Engineer: Which surface of the target does the binder cover?

Analyst: A mostly helical patch on a winged helix-turn-helix transcriptional regulator from Amycolatopsis. No binding is measured here; every structure and outcome is a computed prediction.

Engineer: The target sequence is MYEQVAAHLEQRIRSGELPPNRPLPSEKGLSHEYGVSLGTSRHAVRLLSFRGLVKVIRSKGVYVMPLPGSGDGEQVTPETGCTCERQLP

The starting minibinder is PPPPSSEGYYYYIYDNLSEDDFRFFLDVGKKLLDRILNKPSERREALYELRLFLRWLRRNVKPSFMRRVVSTLEREEPKSKSIIRSILALQ

Here is the predicted structure of the unmutated complex.
Amino acid sequence: MYEQVAAHLEQRIRSGELPPNRPLPSEKGLSHEYGVSLGTSRHAVRLLSFRGLVKVIRSKGVYVMPLPGSGDGEQVTPETGCTCERQLP
Amino acid sequence: PPPPSSEGYYYYIYDNLSEDDFRFFLDVGKKLLDRILNKPSERREALYELRLFLRWLRRNVKPSFMRRVVSTLEREEPKSKSIIRSILALQ
Repeated sequence: MYEQVAAHLEQRIRSGELPPNRPLPSEKGLSHEYGVSLGTSRHAVRLLSFRGLVKVIRSKGVYVMPLPGSGDGEQVTPETGCTCERQLP
Repeated sequence: PPPPSSEGYYYYIYDNLSEDDFRFFLDVGKKLLDRILNKPSERREALYELRLFLRWLRRNVKPSFMRRVVSTLEREEPKSKSIIRSILALQ
């Protein structure tokens, strides 16, 4: 279930419906929108966070990140990693 | 805007993680490991995703909880042990 919600959110992020640097709907709002439990919504958001599509900011919410490979400075690659990676081989 | 601790440590966001959260992290890890071990065409991408997943855990989840997730993955899929340890040694 959380995978299906995450995949749909990713599609909305990639289409621009959920624009970068803007808030993602709250976990409660997503629960209502998708008809899933609050826990399922939370896990879907966490999956997006693992993939770098969103970032959780405590007390502010969850924000959509700029897409990987859409520009030079935001790409995550297997060889060099993202700007935040210091331990990549 | 980045969180206050974005440069070296992320603030621990997931205090009081539940057993349902534990099962969720295991499910994510198991699916990545299955792709690495059993799907040659996906191996390189799945390894990269596993690295991102493990780094995210290290930065956002209590160390004891992360150790529990990792040790369970290694116990349930012994072939993952060298893979996971190689990734963690480089982080």

How do they meet?

Analyst: Mainly through the binder's second and third helices, which face target Y2, E3, H43, R46, L47 and F50.

Engineer: What does E to D at binder position 7 do?

Analyst: Predicted binding is unchanged. This loop residue has no stable contact as glutamate, and as aspartate it reaches target R58 in a shifted pose, without evident benefit. We keep the starting sequence as the working design.

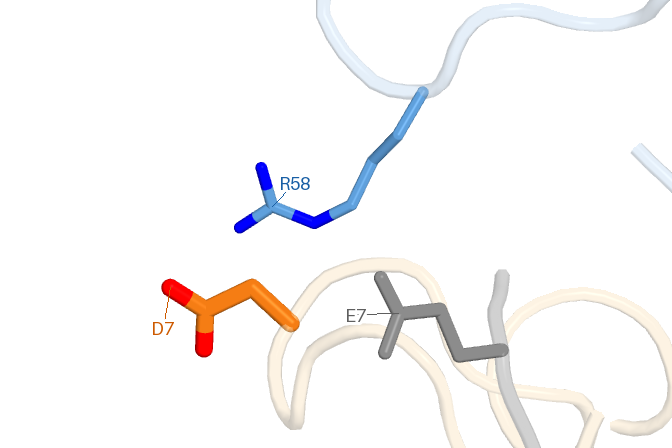
E to D at position 7 near target R58, with the old side chain gray, the new one orange and target residues blue. Dashes in these pictures mark polar contacts in a single prediction; the text goes by what most predictions agree on, which may be fewer bonds.

Engineer: And Y to F at position 14?

Analyst: That variant underperforms in silico and is dropped. The first-helix tyrosine only grazes target R46, yet without its hydroxyl the binder cannot be placed reliably. So light a contact doesn't explain the loss.

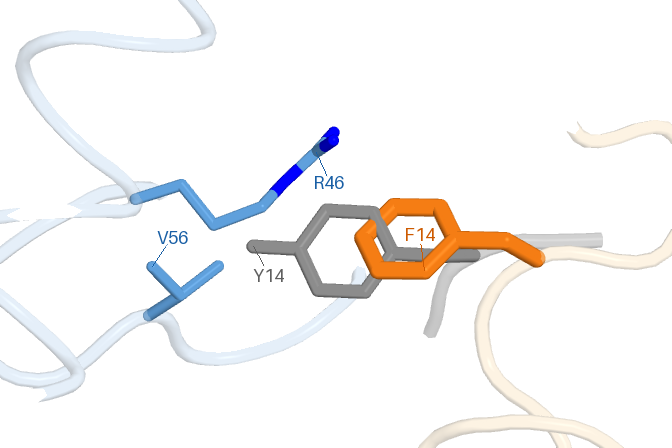
Y to F at position 14, with target R46 and V56.

Engineer: What about L to A at position 90?

Analyst: It is predicted to be harmless. The pose moves, but neither side chain in the fifth helix engages the target. The leucine stays.

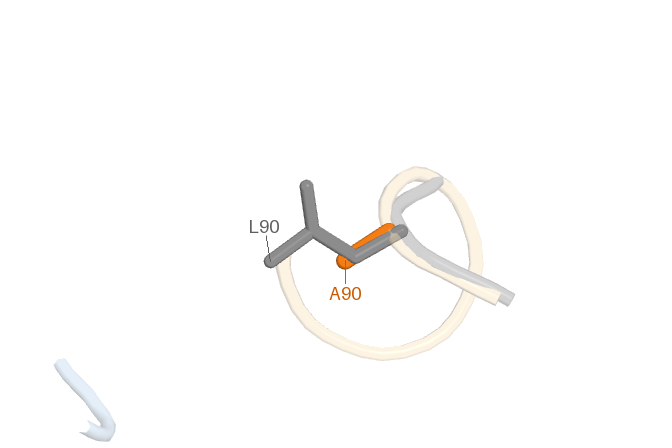
L to A at position 90, with no target residue close enough to show.

Engineer: Suppose we pair R to V at position 44 with R to Q at position 51?

Analyst: The pair scores level with the working design and isn't kept. In the third helix, position 44 has no lasting contact either way, and binder R51 gives up only a faint touch on target P78 as the pose shifts.

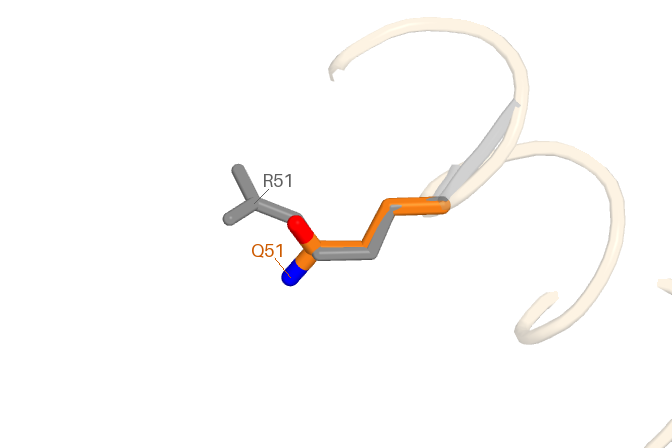
R to Q at binder position 51, with no target residue nearby.

Engineer: How about L to A at position 33 with L to H at position 52?

Analyst: Predicted binding is improved, and both enter the working design. Position 33, in the second helix, stays off the target, while 52, in the third, brushes target F50 before and after. The binder repositions, bringing its E49 against target R51 and its W56 against target R46. It loses the salt bridge from its D21 to R46 and the contact of its F25 with F50. This variant alone cannot credit either replacement.

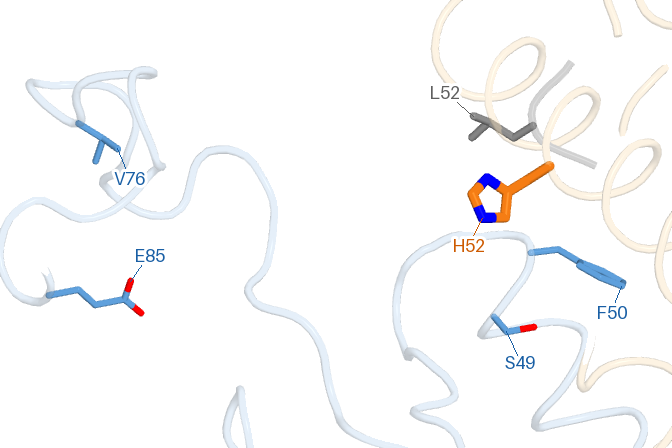
L to H at position 52, with target S49, F50, V76 and E85.

Engineer: What happens with F to L at position 24?

Analyst: It scores far below the working design. The second-helix phenylalanine nestles among target Y2, H43 and R46, whereas leucine yields no trustworthy binding mode. A flat ring probably suits those aromatic and guanidinium groups better than a branched chain.

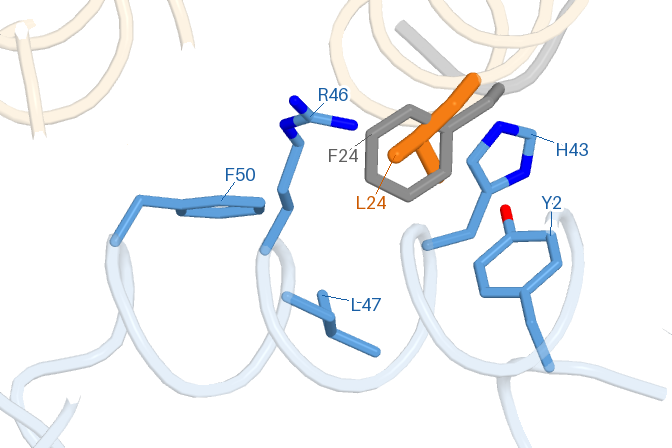
F to L at position 24, with target Y2, H43, R46, L47 and F50.

Engineer: And F to M at that position?

Analyst: Methionine is predicted to be very harmful too. It keeps the same neighbors and adds target L47 and F50, but the pose changes and binder W56 leaves target R46. Both results suggest that the ring matters more than general hydrophobic contact, so F24 stays.

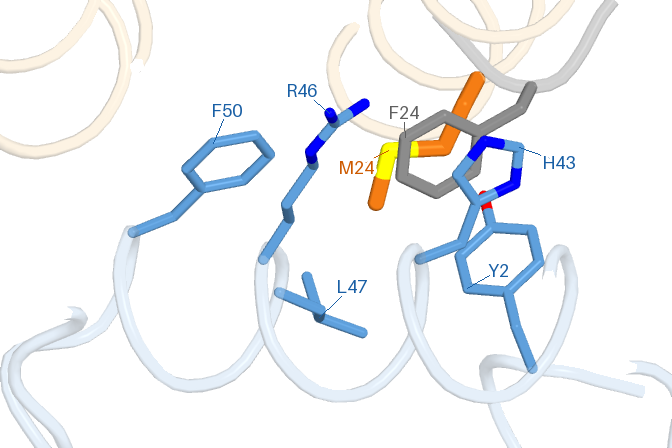
F to M at position 24, with target Y2, H43, R46, L47 and F50.

Engineer: What does K to I at position 31 do?

Analyst: Predicted binding is sharply reduced, so we retain lysine. From the second helix it lies along target E3 and forms a salt bridge, while uncharged isoleucine hardly reaches E3. Binder D27 also loses its hydrogen bond to target Y2. This acidic edge appears to need a positive partner.

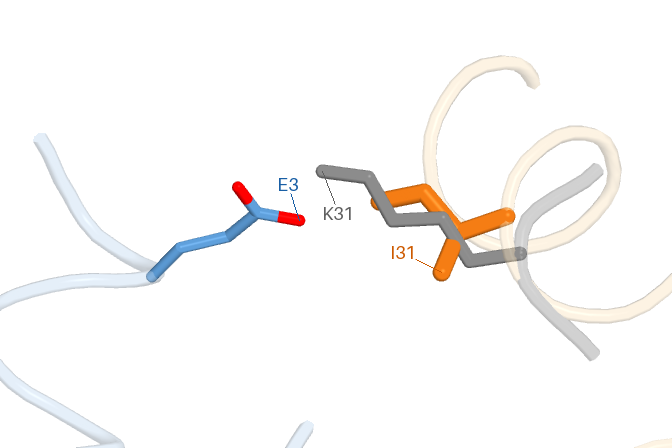
K to I at position 31, with target E3.

Engineer: What about S to D at position 5?

Analyst: It makes no real difference in silico and is left out. The loop serine has no regular partner, and aspartate only skims target R58, probably too loosely for the opposite charges to help.

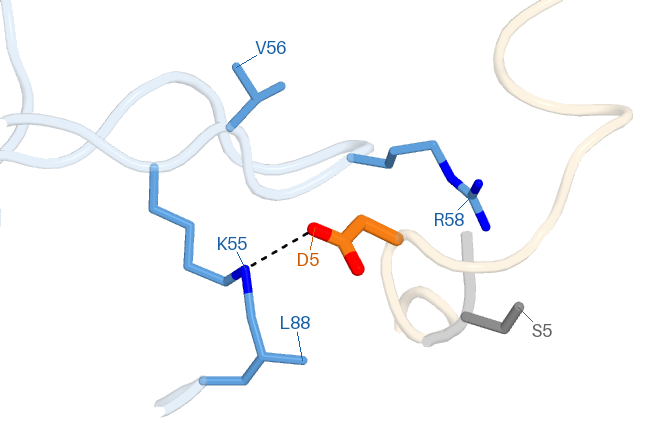
S to D at position 5, with target K55, V56, R58 and L88.

Engineer: Back at position 7, what about E to Y?

Analyst: Tyrosine outperforms glutamate in silico and joins the working design. The pose shifts, but neither residue holds a contact with the target, so the contacts leave this gain unexplained.

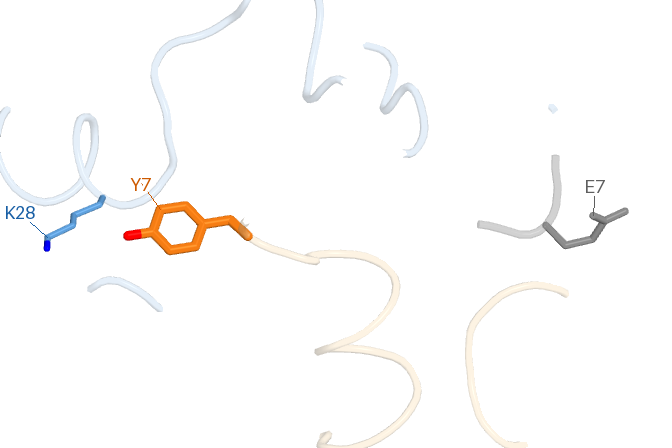
E to Y at position 7, with target K28.

Engineer: How does D to V at position 27 fare?

Analyst: It underperforms badly in silico and is discarded. The second-helix aspartate hydrogen-bonds to target Y2, though it sits near the like charge of target E3. Valine removes that charge but cannot make the bond, and only brushes Y2 in an altered pose. The bond seems to outweigh any repulsion.

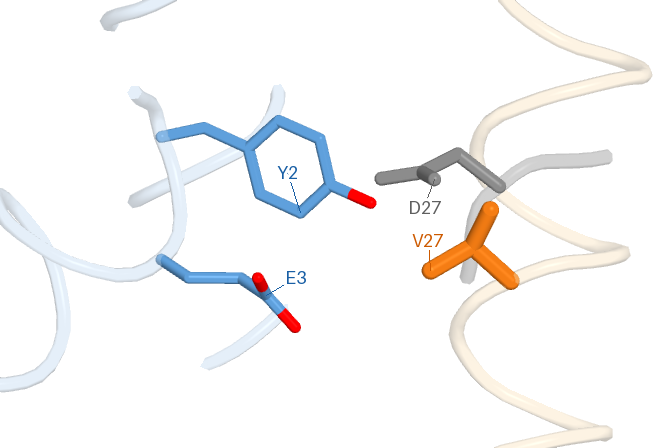
D to V at position 27, with target Y2 and E3.

Engineer: And F to M at position 53?

Analyst: This replacement is predicted to be helpful and is carried forward. Both side chains rest against target F50 from the third helix. With methionine, binder Y48 gains contact with target R51, binder R35 moves away from that like charge, and binder V28 leaves F50. The flexible chain may let the helices settle more comfortably.

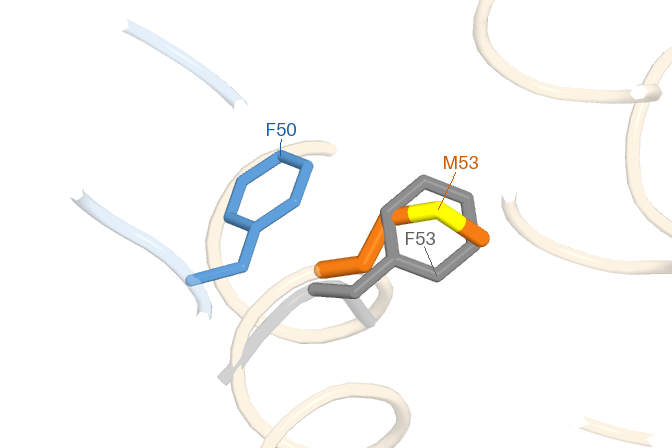
F to M at position 53, with target F50.

Engineer: What about I to F at position 13?

Analyst: Predicted binding is about the same, so isoleucine remains. Despite a change in pose, neither residue in the first helix makes a consistent target contact.

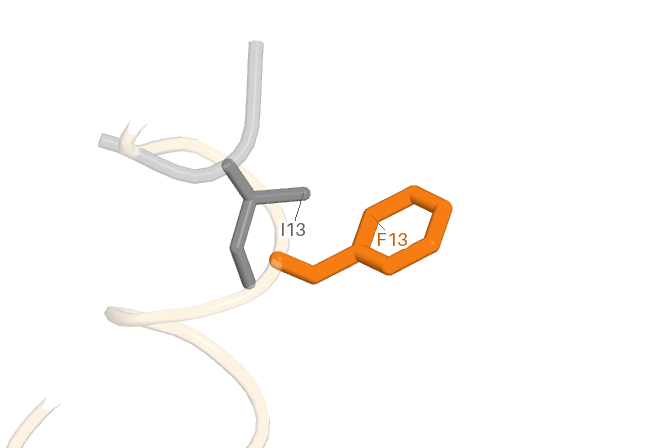
I to F at position 13, with no target residue nearby.

Engineer: What comes of V to Y at position 28?

Analyst: The variant falls far below the working design in silico, and valine stays. In the second helix, valine fits against target Y2 and L47. Tyrosine trades Y2 for F50, and the shifted pose returns binder R35 to the like charge of target R51. The ring is probably too bulky here.

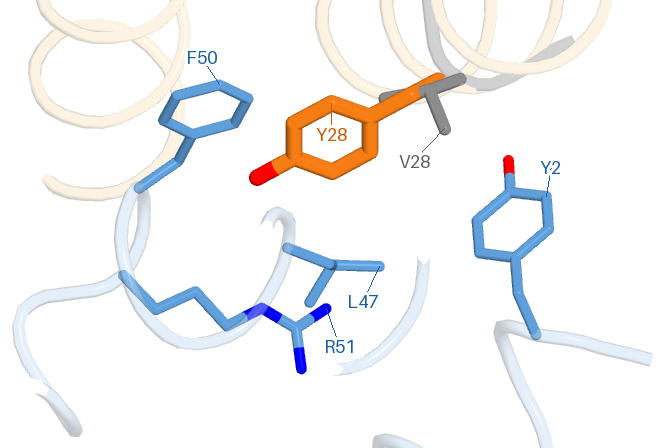
V to Y at position 28, with target Y2, L47, F50 and R51.

Engineer: Suppose we revert H to L at position 52?

Analyst: Predicted binding drops steeply, so histidine is retained. Both residues now lean on target F50, but with leucine the binder moves and its Y48 loses target R51, even as the salt bridge from binder D21 to target R46 returns. This isolates histidine's value in the current design, perhaps because its polar ring suits the edge of F50.

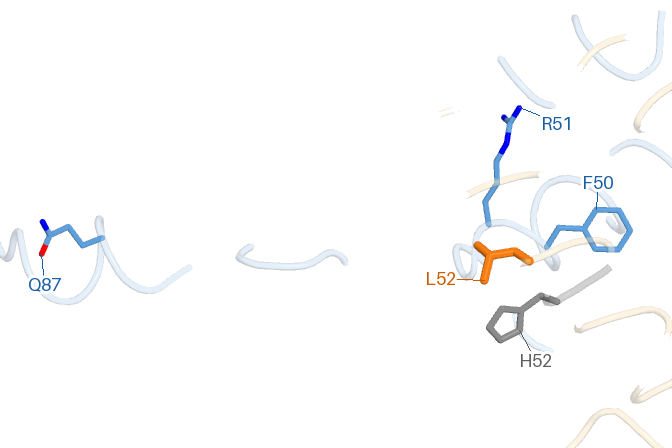
H to L at position 52, with target F50, R51 and Q87.

Engineer: And R to K at position 44?

Analyst: It is predicted to be harmless, and isn't adopted. The pose shifts, but the charge is preserved and neither residue has a stable target partner.

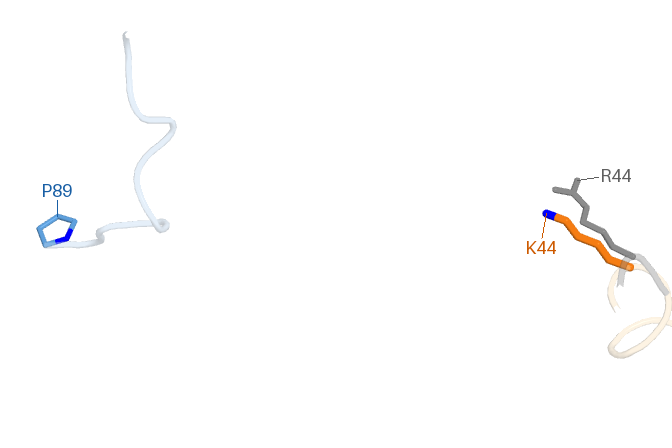
R to K at position 44, with target P89.

Engineer: Which design is best overall?

Analyst: The one carrying Y7, A33, H52 and M53. It scores far above the start, with a confidently predicted interface.

Its sequence is PPPPSSYGYYYYIYDNLSEDDFRFFLDVGKKLADRILNKPSERREALYELRHMLRWLRRNVKPSFMRRVVSTLEREEPKSKSIIRSILALQ

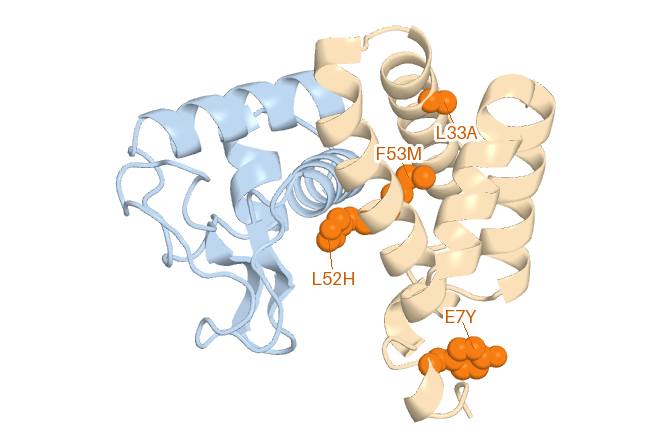
The final complex, with the target pale blue, the binder pale orange and the replaced side chains as orange spheres.

Engineer: So what does this target want from a binder?

Analyst: On the binder's second helix, the predictions favor an aromatic ring at 24 among target Y2, H43 and R46, a hydrogen-bond acceptor at 27 for Y2, a compact hydrophobic residue at 28 against Y2 and L47, and a positive charge at 31 for E3. Binder D21 also hydrogen-bonds to target H43.

Around target F50, they favor histidine at 52 and flexible methionine at 53, alongside binder F25 and W56. Binder Y48 lies against target R51, with which binder E49 forms a salt bridge. Tyrosines at binder 7 and 14 are preferred for unclear reasons.

They disfavor aliphatic residues at 24, 27, 31 and 52, and a large ring at 28. Nor do they reward chasing individual contacts: the salt bridge from binder D21 to target R46 reappears in several variants with much weaker predicted binding.